Reading a binder's face: questions on a beta-barrel target

The binder covers a patch of beta-strands and connecting loops on its target, a THAP4-like heme-binding beta-barrel domain-containing protein from Anaerolineae. The patch is mixed: greasy side chains sit among arginines, histidines and small polar residues. The binder is a 67-residue minibinder that meets it with its second and third helices and its C-terminal tail. The structures and binding effects described here are all a prediction model's output, presumably reasonable guesses, and none has been measured.

Target sequence: MGPGSACPTDQSAYNGAVGSKQSGDRMIHEQVDFLQHLIGTWEGFGHAEYPTIAPTRYREVLIFRVHPDKPMLQVEQKTWRQHTDLSESLLHWEFGFMRQADEAHYDWTNTQNNGRIEVMRGHFGLNGQQVIGDFSTETFANDPRMIEATRRLVLDGDQLRYTLSMATNAHPSLRIHLEGDLRRTISP
Starting binder, the first baseline: SEAEKEREKLEEELEDLFEKVRDDGDKEAFEKALKALEEFAAKNTDAKSRAAFIKLDDKLFNDAVFP

Predicted structure:
């Protein structure tokens, strides 16, 4: 058995770890782990129910965007109703941000085309492979009709389903208003 | 103009339908309002008619259905 010779340690791989100095990178925040699953463009359809309407189907584009210098997501939702001739008109439009507020909780704030403003607070968890987000609105502004609203997000790979429930002065029991079923079409 | 008469006709029809949606939760009035808006938009594509459609469609979905 010949004498072993010491092999040189490959120093280039170690220097690459220094280049990943991502310990100071905006991507090391814990909230980014759950938020990373949301990043992208999600497209699909949903339906709306409410006592004053016939059931209404809508098309949706939901976008979660990240900026490398901020540990949060920009959130944009657009929905359209399709007319009988297949033309469309914009139905709902909202913009906001989602961020981790503390170790367990997330904020989701938005403003909507009807002037409503919501400050929502929620949490994420796992159910098997599914990422579940549950949000409740702590504050409504600029729409005195609102009493309560909740949103549940169920993320399973490239599928995102959601349920929005609300209670209003005219209909004060919390009930499902919107359900959507979306697929990721553009990844970050 | 003919487009102006069409806009006025739509507004009058929708005033009655929106009232029924708001006051009575009348789902047939809701469907009639949707149909009237869609037929108007398909026929009337000038800028003023587009603006009238946008205003009235928004009034249905953000006001009349939420009394």
């Amino acid at each position: 058995m010949g004498p072993g010779s010491a092999c040189p340690t490959d120093q280039s791989a170690y220097n690459g770890a220094v280049g990943s100095k991502q310990s100071g990178d905006r991507m090391i925040h814990e909230q980014v782990d759950f938020l990373q699953h949301l990043i992208g463009t999600w497209e699909g359809f949903g339906h709306a129910e409410y006592p004053t309407i016939a059931p209404t189907r809508y098309r949706e584009v939901l976008i979660f965007r990240v900026h490398p210098d901020k540990p949060m997501l920009q959130v944009e939702q657009k929905t359209w109703r399709q007319h009988t001739d297949l033309s469309e008109s914009l139905l709902h439009w909202e913009f906001g941000f989602m961020r981790q507020a503390d170790e367990a909780h997330y904020d989701w704030t938005n403003t909507q085309n009807n002037g409503r403003i919501e400050v929502m607070r929620g949490h994420f968890g796992l159910n098997g492979q599914q990422v579940i987000g549950d949000f409740s609105t702590e504050t409504f502004a600029n729409d005195p009709r609102m009493i309560e609203a909740t949103r549940r997000l169920v993320l399973d790979g490239d599928q995102l389903r959601y349920t929005l429930s609300m209670a209003t002065n005219a209909h004060p029991s919390l009930r499902i208003h919107l359900e959507g079923d979306l697929r990721r079409t553009i990844s970050p | 103009s003919e487009a102006e008469k069409e806009r006025e006709k739509l507004e009058e029809e929708l005033e009655d339908l929106f009232e029924k949606v708001r006051d009575d939760g009348d789902k047939e009035a809701f469907e009639k309002a949707l149909k009237a808006l869609e037929e108007f938009a398909a026929k009337n594509t000038d800028a003023k008619s587009r603006a009238a459609f946008i205003k009235l469609d928004d009034k249905l979905f953000n006001d009349a259905v939420f009394p």

In the starting model, binder residues E38 (helix 2) and D57 (helix 3) form salt bridges with target R81. Binder F30 lies against target I53 and A54, and binder F61 against target R81 and L91. The tail residues F66 and P67 reach the strands and loops beyond. Each round below swaps one or more binder residues and compares the result with the baseline, the best design so far.

Problem: P67 is the binder's last residue, and it touches only target A170. Is P67→F expected to increase the affinity of the binder for the target?

Solution: Yes, a plain increase is expected, and P67→F joins the baseline. F67 is modelled among target Q112, R116, M146, L164, M166 and H177, with backbone hydrogen bonds to H92 and H177. A large aromatic ring probably fills space that proline leaves empty.

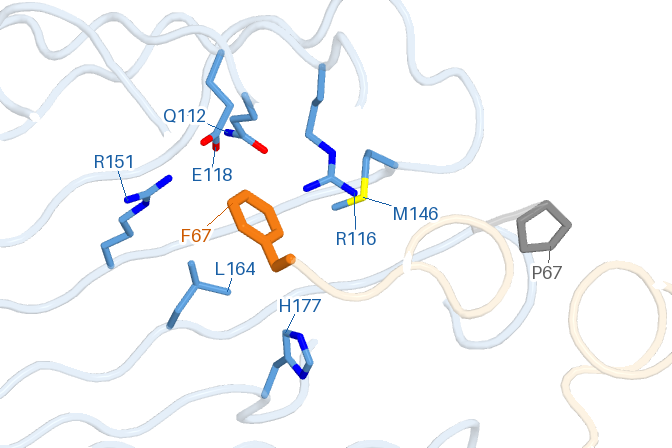
Close-up of P67→F, with the old binder laid onto the new pose: old side chain gray, new one orange, and target residues including Q112, R116, M146 and H177 blue. The close-ups each come from a single predicted structure, whose polar contacts are dashed; only those that persist from model to model count as bonds in the text.

Problem: Binder E38 and D57 both pair with target R81, F61 rests on R81 and L91, and the tail's F66 touches A48, I53, L91 and H177. Does the E38→Q/D57→G/F61→L/F66→Y variant show enhanced affinity over the baseline?

Solution: No, it is predicted to be greatly diminished, and the baseline stands. The model finds no dependable placement for this variant, so there are no new contacts to read. Losing two negative charges that face R81 is a likely contributor, though the four swaps can't be separated.

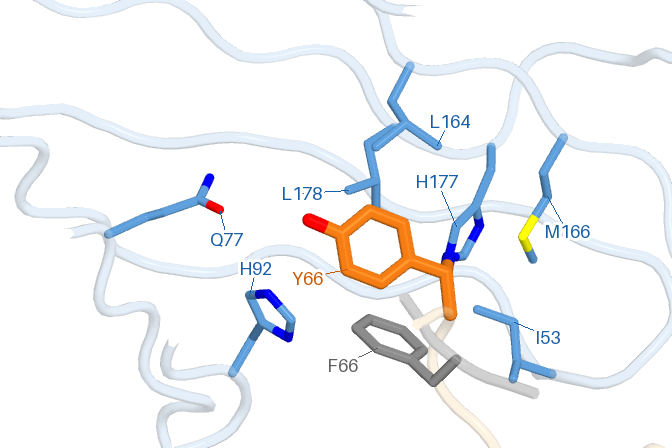
Close-up of F66→Y near target residues I53, H92, M166 and H177.

Problem: F30, on helix 2, lies against target I53 and A54. Does F30→L improve binding, or is it a liability?

Solution: It's a serious liability by prediction, and the baseline is unchanged. L30 still meets I53 but loses A54, and N62 loses its side-chain hydrogen bonds to target N114 and R145. This is a lone swap, so the loss belongs to it; leucine probably covers less of the loop than a flat aromatic ring does.

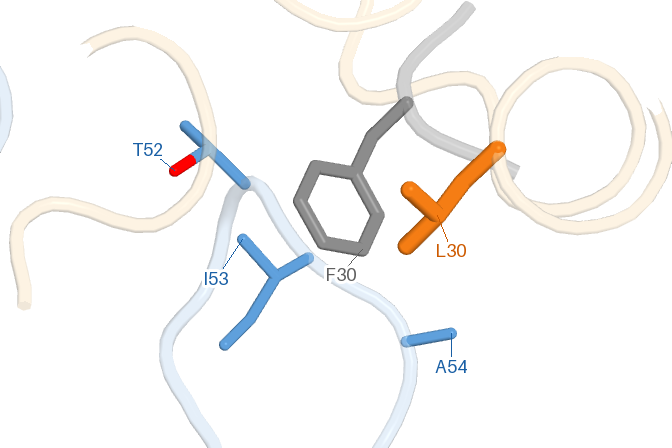
Close-up of F30→L beside target residues T52, I53 and A54.

Problem: F30 covers target I53 and A54, E31 touches A54, R50 on helix 3 lies lightly against E88 and S89, and F66 sits among A48, I53, L91 and H177. Does F30→Q/E31→L/R50→Q/F66→Y cost us anything in binding to the target?

Solution: Yes, much of the binding is predicted to be lost, and the baseline stays. The model can't place this variant with any assurance. Glutamine is polar and has no ring, so it is probably a poor stand-in for F30, but the other three swaps may matter as well.

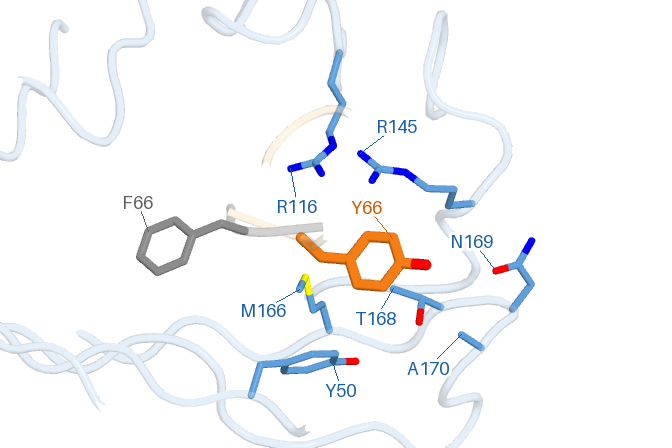
Close-up of F66→Y near target residues Y50, R116, R145 and M166.

Problem: G25 sits in a loop near target P51 and T52, R50 lies near E88 and S89, A64 gives a backbone hydrogen bond to T52, and F67 fills its site among the strands. Is G25→F/R50→H/A64→Y/F67→Y expected to increase the affinity of the binder for the target?

Solution: No; a large decrease is expected, and the baseline holds. No trustworthy arrangement emerges for the variant. Two of the swaps put bulky rings where glycine and alanine were, which may crowd the contact, though nothing here isolates them.

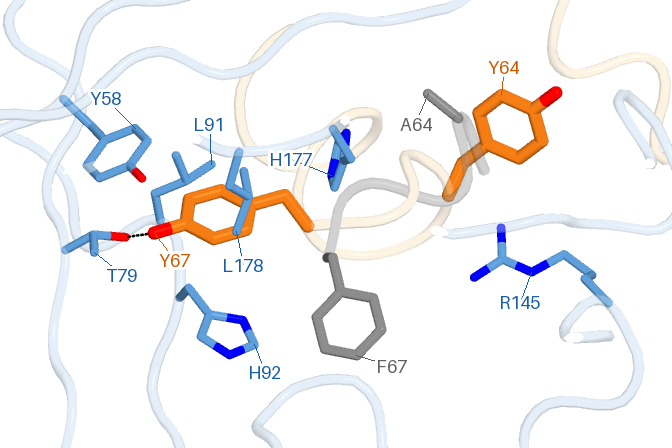
Close-up of F67→Y and A64→Y near target residues Y58, L91, H92 and H177.

Problem: E31 touches target A54, D57 pairs with R81, N62 on helix 3 hydrogen-bonds to N114 and R145, and F67 fills its site. Does the E31→I/D57→M/N62→D/F67→P variant show enhanced affinity over the baseline?

Solution: No, it is predicted to be diminished, and the baseline remains. I31 keeps A54, and D62 gains a salt bridge with R145, although it also sits near the like-charged D143. M57 has no steady contact, and P67 keeps only H92, M166, H177 and L178. The smaller tail residue and the lost charge pair with R81 probably outweigh the new bridge.

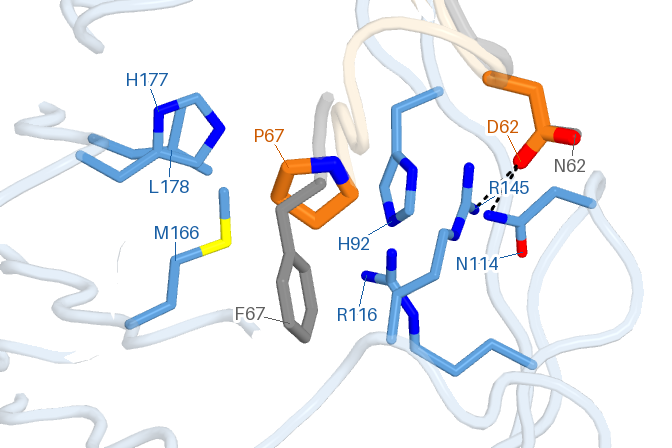
Close-up of F67→P and N62→D near target residues H92, N114, R145 and H177.

Problem: L34 on helix 2 lies just within reach of target R81, E38 pairs with R81, N62 bonds to N114 and R145, and V65 in the tail rests on R145 and T168. Does L34→G/E38→Q/N62→E/V65→T improve binding, or is it a liability?

Solution: It's a heavy liability in the model's view, so the baseline stays. The predicted complex is too uncertain to read contacts from. E38's negative charge is gone again, a plausible part of the loss, but the combination hides each swap's share.

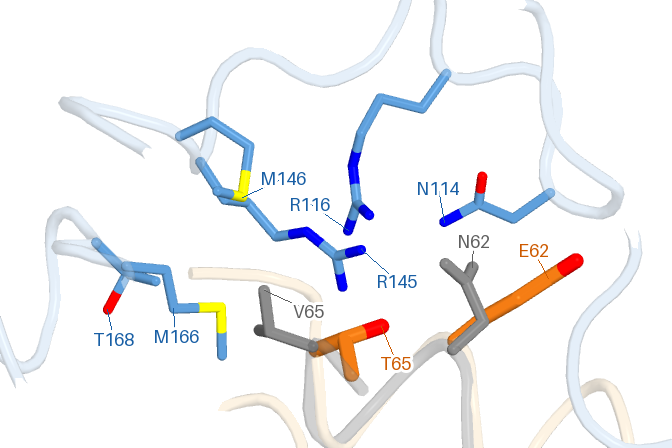
Close-up of V65→T and N62→E, laid onto the earlier design's pose, near target residues N114, R145, M166 and T168.

Problem: L34 sits near target R81, A41 on helix 2 has no steady contact, D58 on helix 3 lies near N113, and F67 fills its site. Does L34→W/A41→K/D58→S/F67→H cost us anything in binding to the target?

Solution: Yes, a large loss is predicted, and the baseline is kept. The new residues do find partners: W34 meets T56, R81 and L91, K41 forms a salt bridge with D85, and S58 bonds to the backbone of L91. But the binder settles differently, with H67 out by A170 and H171. Giving up the greasy site F67 held is the likeliest cost.

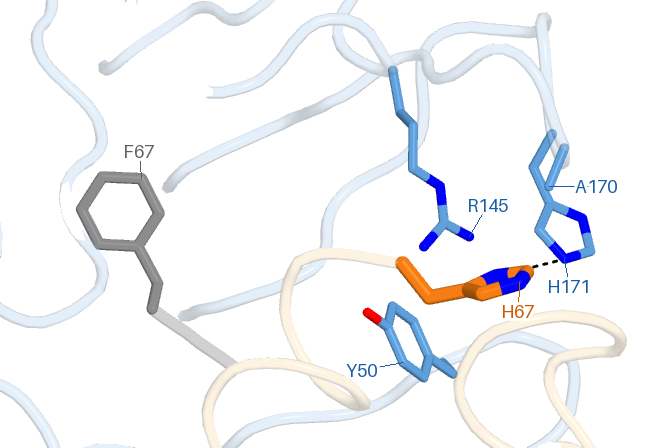
Close-up of F67→H, with the old binder laid onto the new pose, near target residues Y50, R145, A170 and H171.

Problem: E31 touches target A54, E38 pairs with R81 and also bonds to H83 and the backbone of T84, A42 has no steady contact, and A64 bonds to T52 through its backbone. Is E31→V/E38→Y/A42→V/A64→L expected to increase the affinity of the binder for the target?

Solution: No; a marked decrease is expected, and the baseline stands. The model offers no clear position for the variant. Tyrosine is not negatively charged as glutamate is, so the salt bridge with R81 can't survive, which may explain part of the drop.

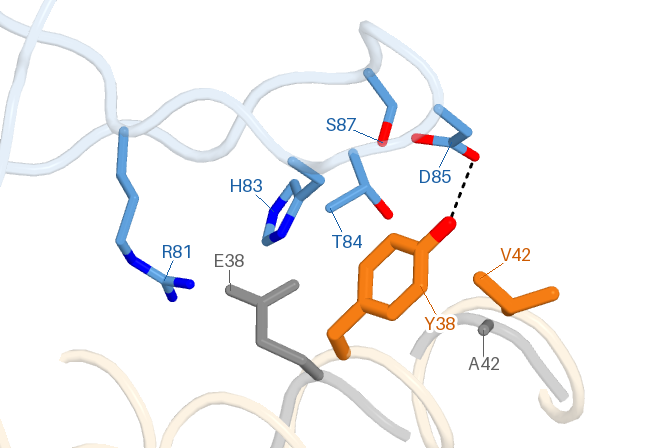
Close-up of E38→Y and A42→V near target residues R81, H83, T84 and D85.

Problem: E31 touches target A54, N62 bonds to N114 and R145, D63 on helix 3 skims R145, and F67 fills its site. Does the E31→K/N62→D/D63→A/F67→P variant show enhanced affinity over the baseline?

Solution: No, diminished according to the prediction, and the baseline stays. K31 still meets A54, A63 still skims R145, and D62 again forms a salt bridge with R145. P67, however, keeps only H92 and a backbone hydrogen bond to H177. The small proline probably leaves much of the tail's site uncovered.

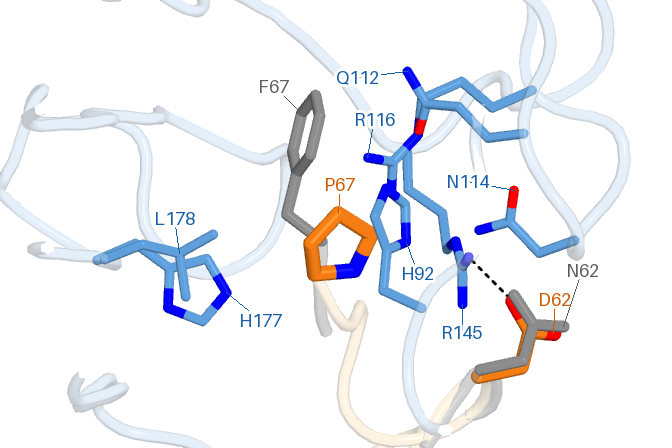
Close-up of F67→P and N62→D near target residues H92, N114, R145 and H177.

Problem: E38 pairs with target R81, F53 on helix 3 leans on H83, F61 rests on R81 and L91, and D63 skims R145. Does E38→F/F53→T/F61→E/D63→W improve binding, or is it a liability?

Solution: It's predicted to be a major liability, and the baseline is untouched. Once more the model commits to no arrangement. The swaps remove a charge at 38 and aromatic rings at 53 and 61, any of which might hurt.

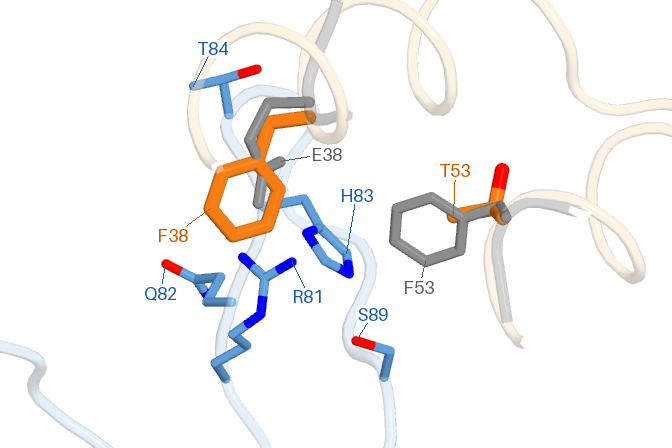
Close-up of E38→F and F53→T, laid onto the earlier design's pose, near target residues R81, H83, T84 and S89.

Problem: D57 pairs with target R81, F61 rests on R81 and L91, N62 bonds to N114 and R145, and F67 fills its site. Does D57→M/F61→D/N62→D/F67→Q cost us anything in binding to the target?

Solution: No cost is predicted; binding holds at about the same level, and with no gain the baseline stays. D61 takes up a salt bridge with R81, and D62 forms one with R145. Q67 reaches H92, R116, H177 and L178, fewer residues than F67 does. The new charge pairs may offset what the tail gives up.

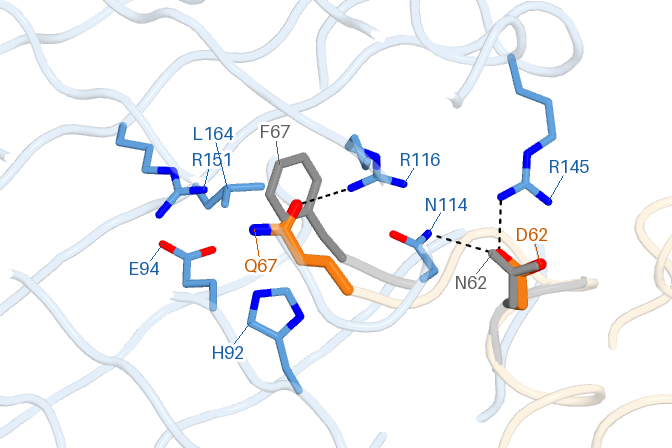
Close-up of F67→Q and N62→D near target residues H92, N114, R116 and R145.

Problem: F61, on helix 3, rests on target R81 and L91. Is F61→E expected to increase the affinity of the binder for the target?

Solution: No; a large decrease is expected, and the baseline remains. E61 does form a salt bridge with R81 and still touches L91. Elsewhere, F53 loses H83, F30 loses A54 and E38 loses the backbone of T84. These contacts don't fully explain so large a drop, especially as the previous round tolerates an acid here.

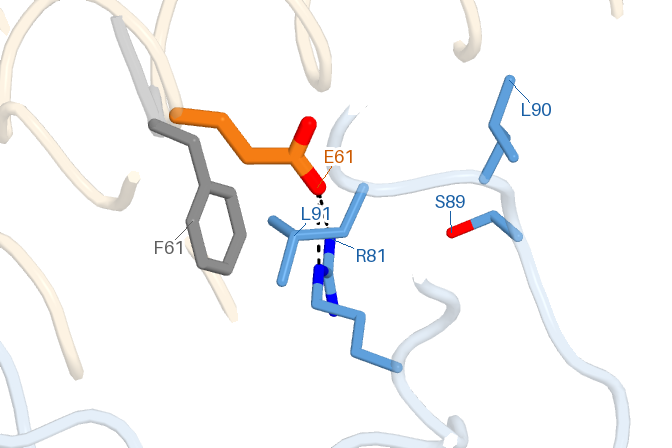
Close-up of F61→E near target residues R81, S89, L90 and L91.

Problem: F30 covers target I53 and A54, D57 pairs with R81, F61 rests on R81 and L91, and F67 fills its site. Does the F30→Y/D57→L/F61→R/F67→Y variant show enhanced affinity over the baseline?

Solution: No, the model expects it to be diminished, and the baseline stands. Y30 keeps both of F30's partners, and Y67 keeps most of F67's while adding a hydrogen bond to E118. R61 turns to L91 and H92, and L57 no longer pairs with R81. Putting a positive residue near R81 while removing a negative one is a likely reason.

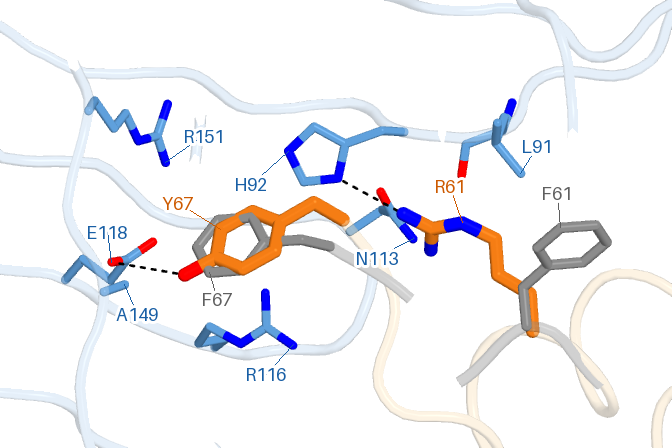
Close-up of F67→Y and F61→R near target residues L91, H92, R116 and E118.

Problem: F30 covers target I53 and A54, L34 sits near R81, A41 has no steady contact, and N62 bonds to N114 and R145. Does F30→Y/L34→D/A41→L/N62→D improve binding, or is it a liability?

Solution: It is predicted to improve binding plainly, and all four swaps enter the baseline. Y30 keeps I53 and A54, D34 forms a salt bridge with R81, L41 rests on H83 and D85, and D62 bridges R145 while still bonding to N114. Two new pairings of opposite charge probably help, though no single swap can claim the gain.

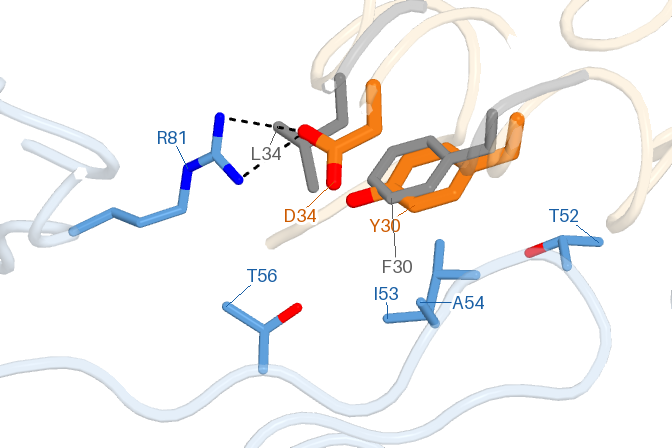
Close-up of F30→Y and L34→D near target residues I53, A54, T56 and R81.

Problem: In the new baseline, D34 and E38 both pair with target R81, F53 leans on H83, and D62 pairs with R145. Does D34→L/E38→M/F53→L/D62→Q cost us anything in binding to the target?

Solution: Yes, a great deal of binding is predicted to be lost, so the baseline stays. No reliable placement comes out of the model. Three negative charges facing target arginines vanish together, a probable though unseparated cause.

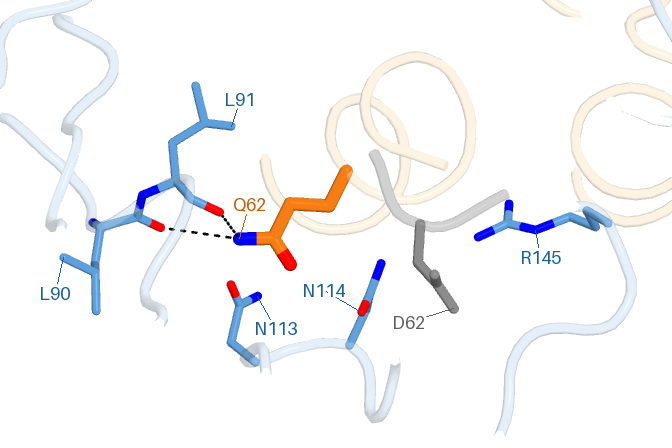
Close-up of D62→Q near target residues L91, N113, N114 and R145.

Problem: K35 on helix 2 and K48 on helix 3 have no steady contact with the target, while D57 pairs with R81 and F61 rests on R81 and L91. Is K35→A/K48→A/D57→I/F61→H expected to increase the affinity of the binder for the target?

Solution: Yes, a plain increase is expected, and all four swaps join the baseline. H61 hydrogen-bonds to R81 and still covers L91, I57 lies lightly near R81, H83 and S89, and the two alanines stay clear of the target. D57's charge may be spare here, since D34 and E38 still pair with R81, but the gain can't be assigned to one swap.

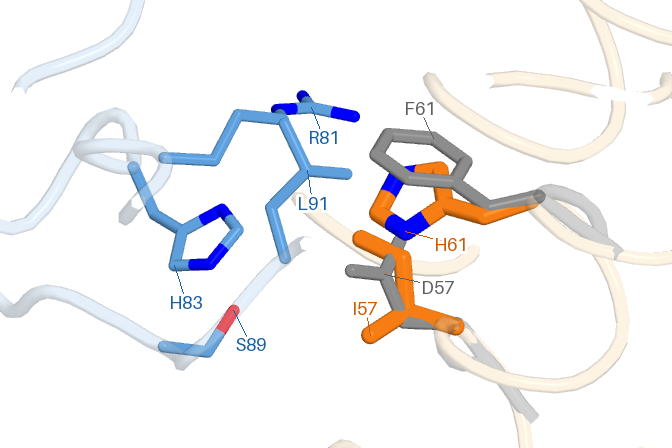
Close-up of F61→H and D57→I near target residues R81, H83, S89 and L91.

Problem: E38 pairs with target R81, L41 rests on H83 and D85, H61 bonds to R81, and D62 pairs with R145. Does the E38→L/L41→Y/H61→F/D62→N variant show enhanced affinity over the baseline?

Solution: No, it is predicted to be far weaker, and the baseline is kept. The model reaches no settled complex. Losing the negative charges at 38 and 62 is a likely factor, with the other two swaps unresolved.

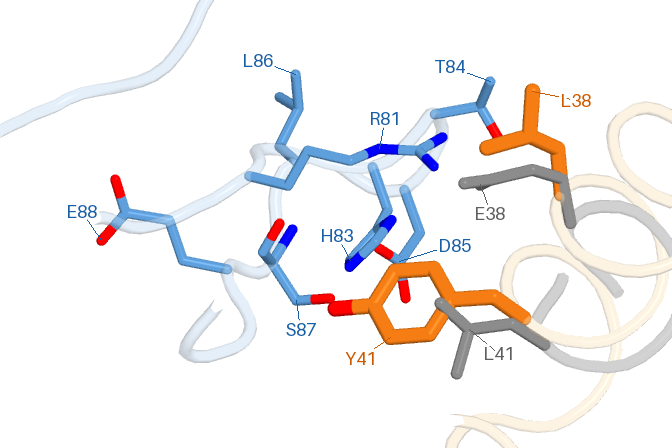
Close-up of E38→L and L41→Y, laid onto the earlier design's pose, near target residues R81, H83, D85 and S87.

The best design overall is therefore the baseline set by K35→A/K48→A/D57→I/F61→H, which also carries P67→F and F30→Y/L34→D/A41→L/N62→D. It is predicted to bind far better than the starting binder.

Final binder: SEAEKEREKLEEELEDLFEKVRDDGDKEAYEKADAALEEFLAKNTDAASRAAFIKLIDKLHDDAVFF

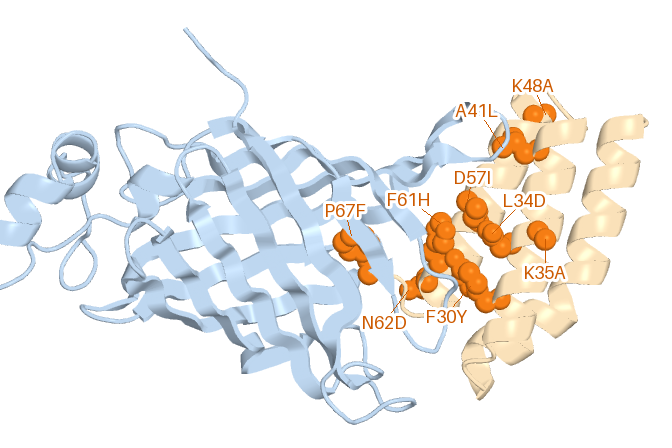
The whole final complex, with the target pale blue, the binder pale orange and the side chains that differ from the start shown as orange spheres.

What does this target want from a binder? The predictions favor negative charge facing its arginines. Keep glutamate at 38, where it meets R81, H83 and T84; every variant that replaces it fares far worse, though always alongside other swaps. Aspartate at 34 adds a second partner for R81. Aspartate at 62 pairs with R145, but it appears in better, equal and worse variants, so it doesn't carry a design alone.

They also favor an aromatic ring at 30 against I53 and A54: leucine alone costs a lot, while tyrosine keeps the contacts. At 67, phenylalanine beats proline outright, and no later replacement there gives a gain, though glutamine holds level in one combination. Phenylalanine at 66 and 53 is best left alone, since the variants that change either one all fare far worse, again in mixed company.

Position 57 can give up its charge while 34 and 38 hold R81. Position 61 is subtle: histidine sits in the best design, while glutamate alone is a large predicted loss despite its salt bridge. A new contact, then, is no guarantee of a better binder. Avoid stripping the acids that face R81 and R145, shrinking the tail's last residue, or trading the ring at 30 for leucine.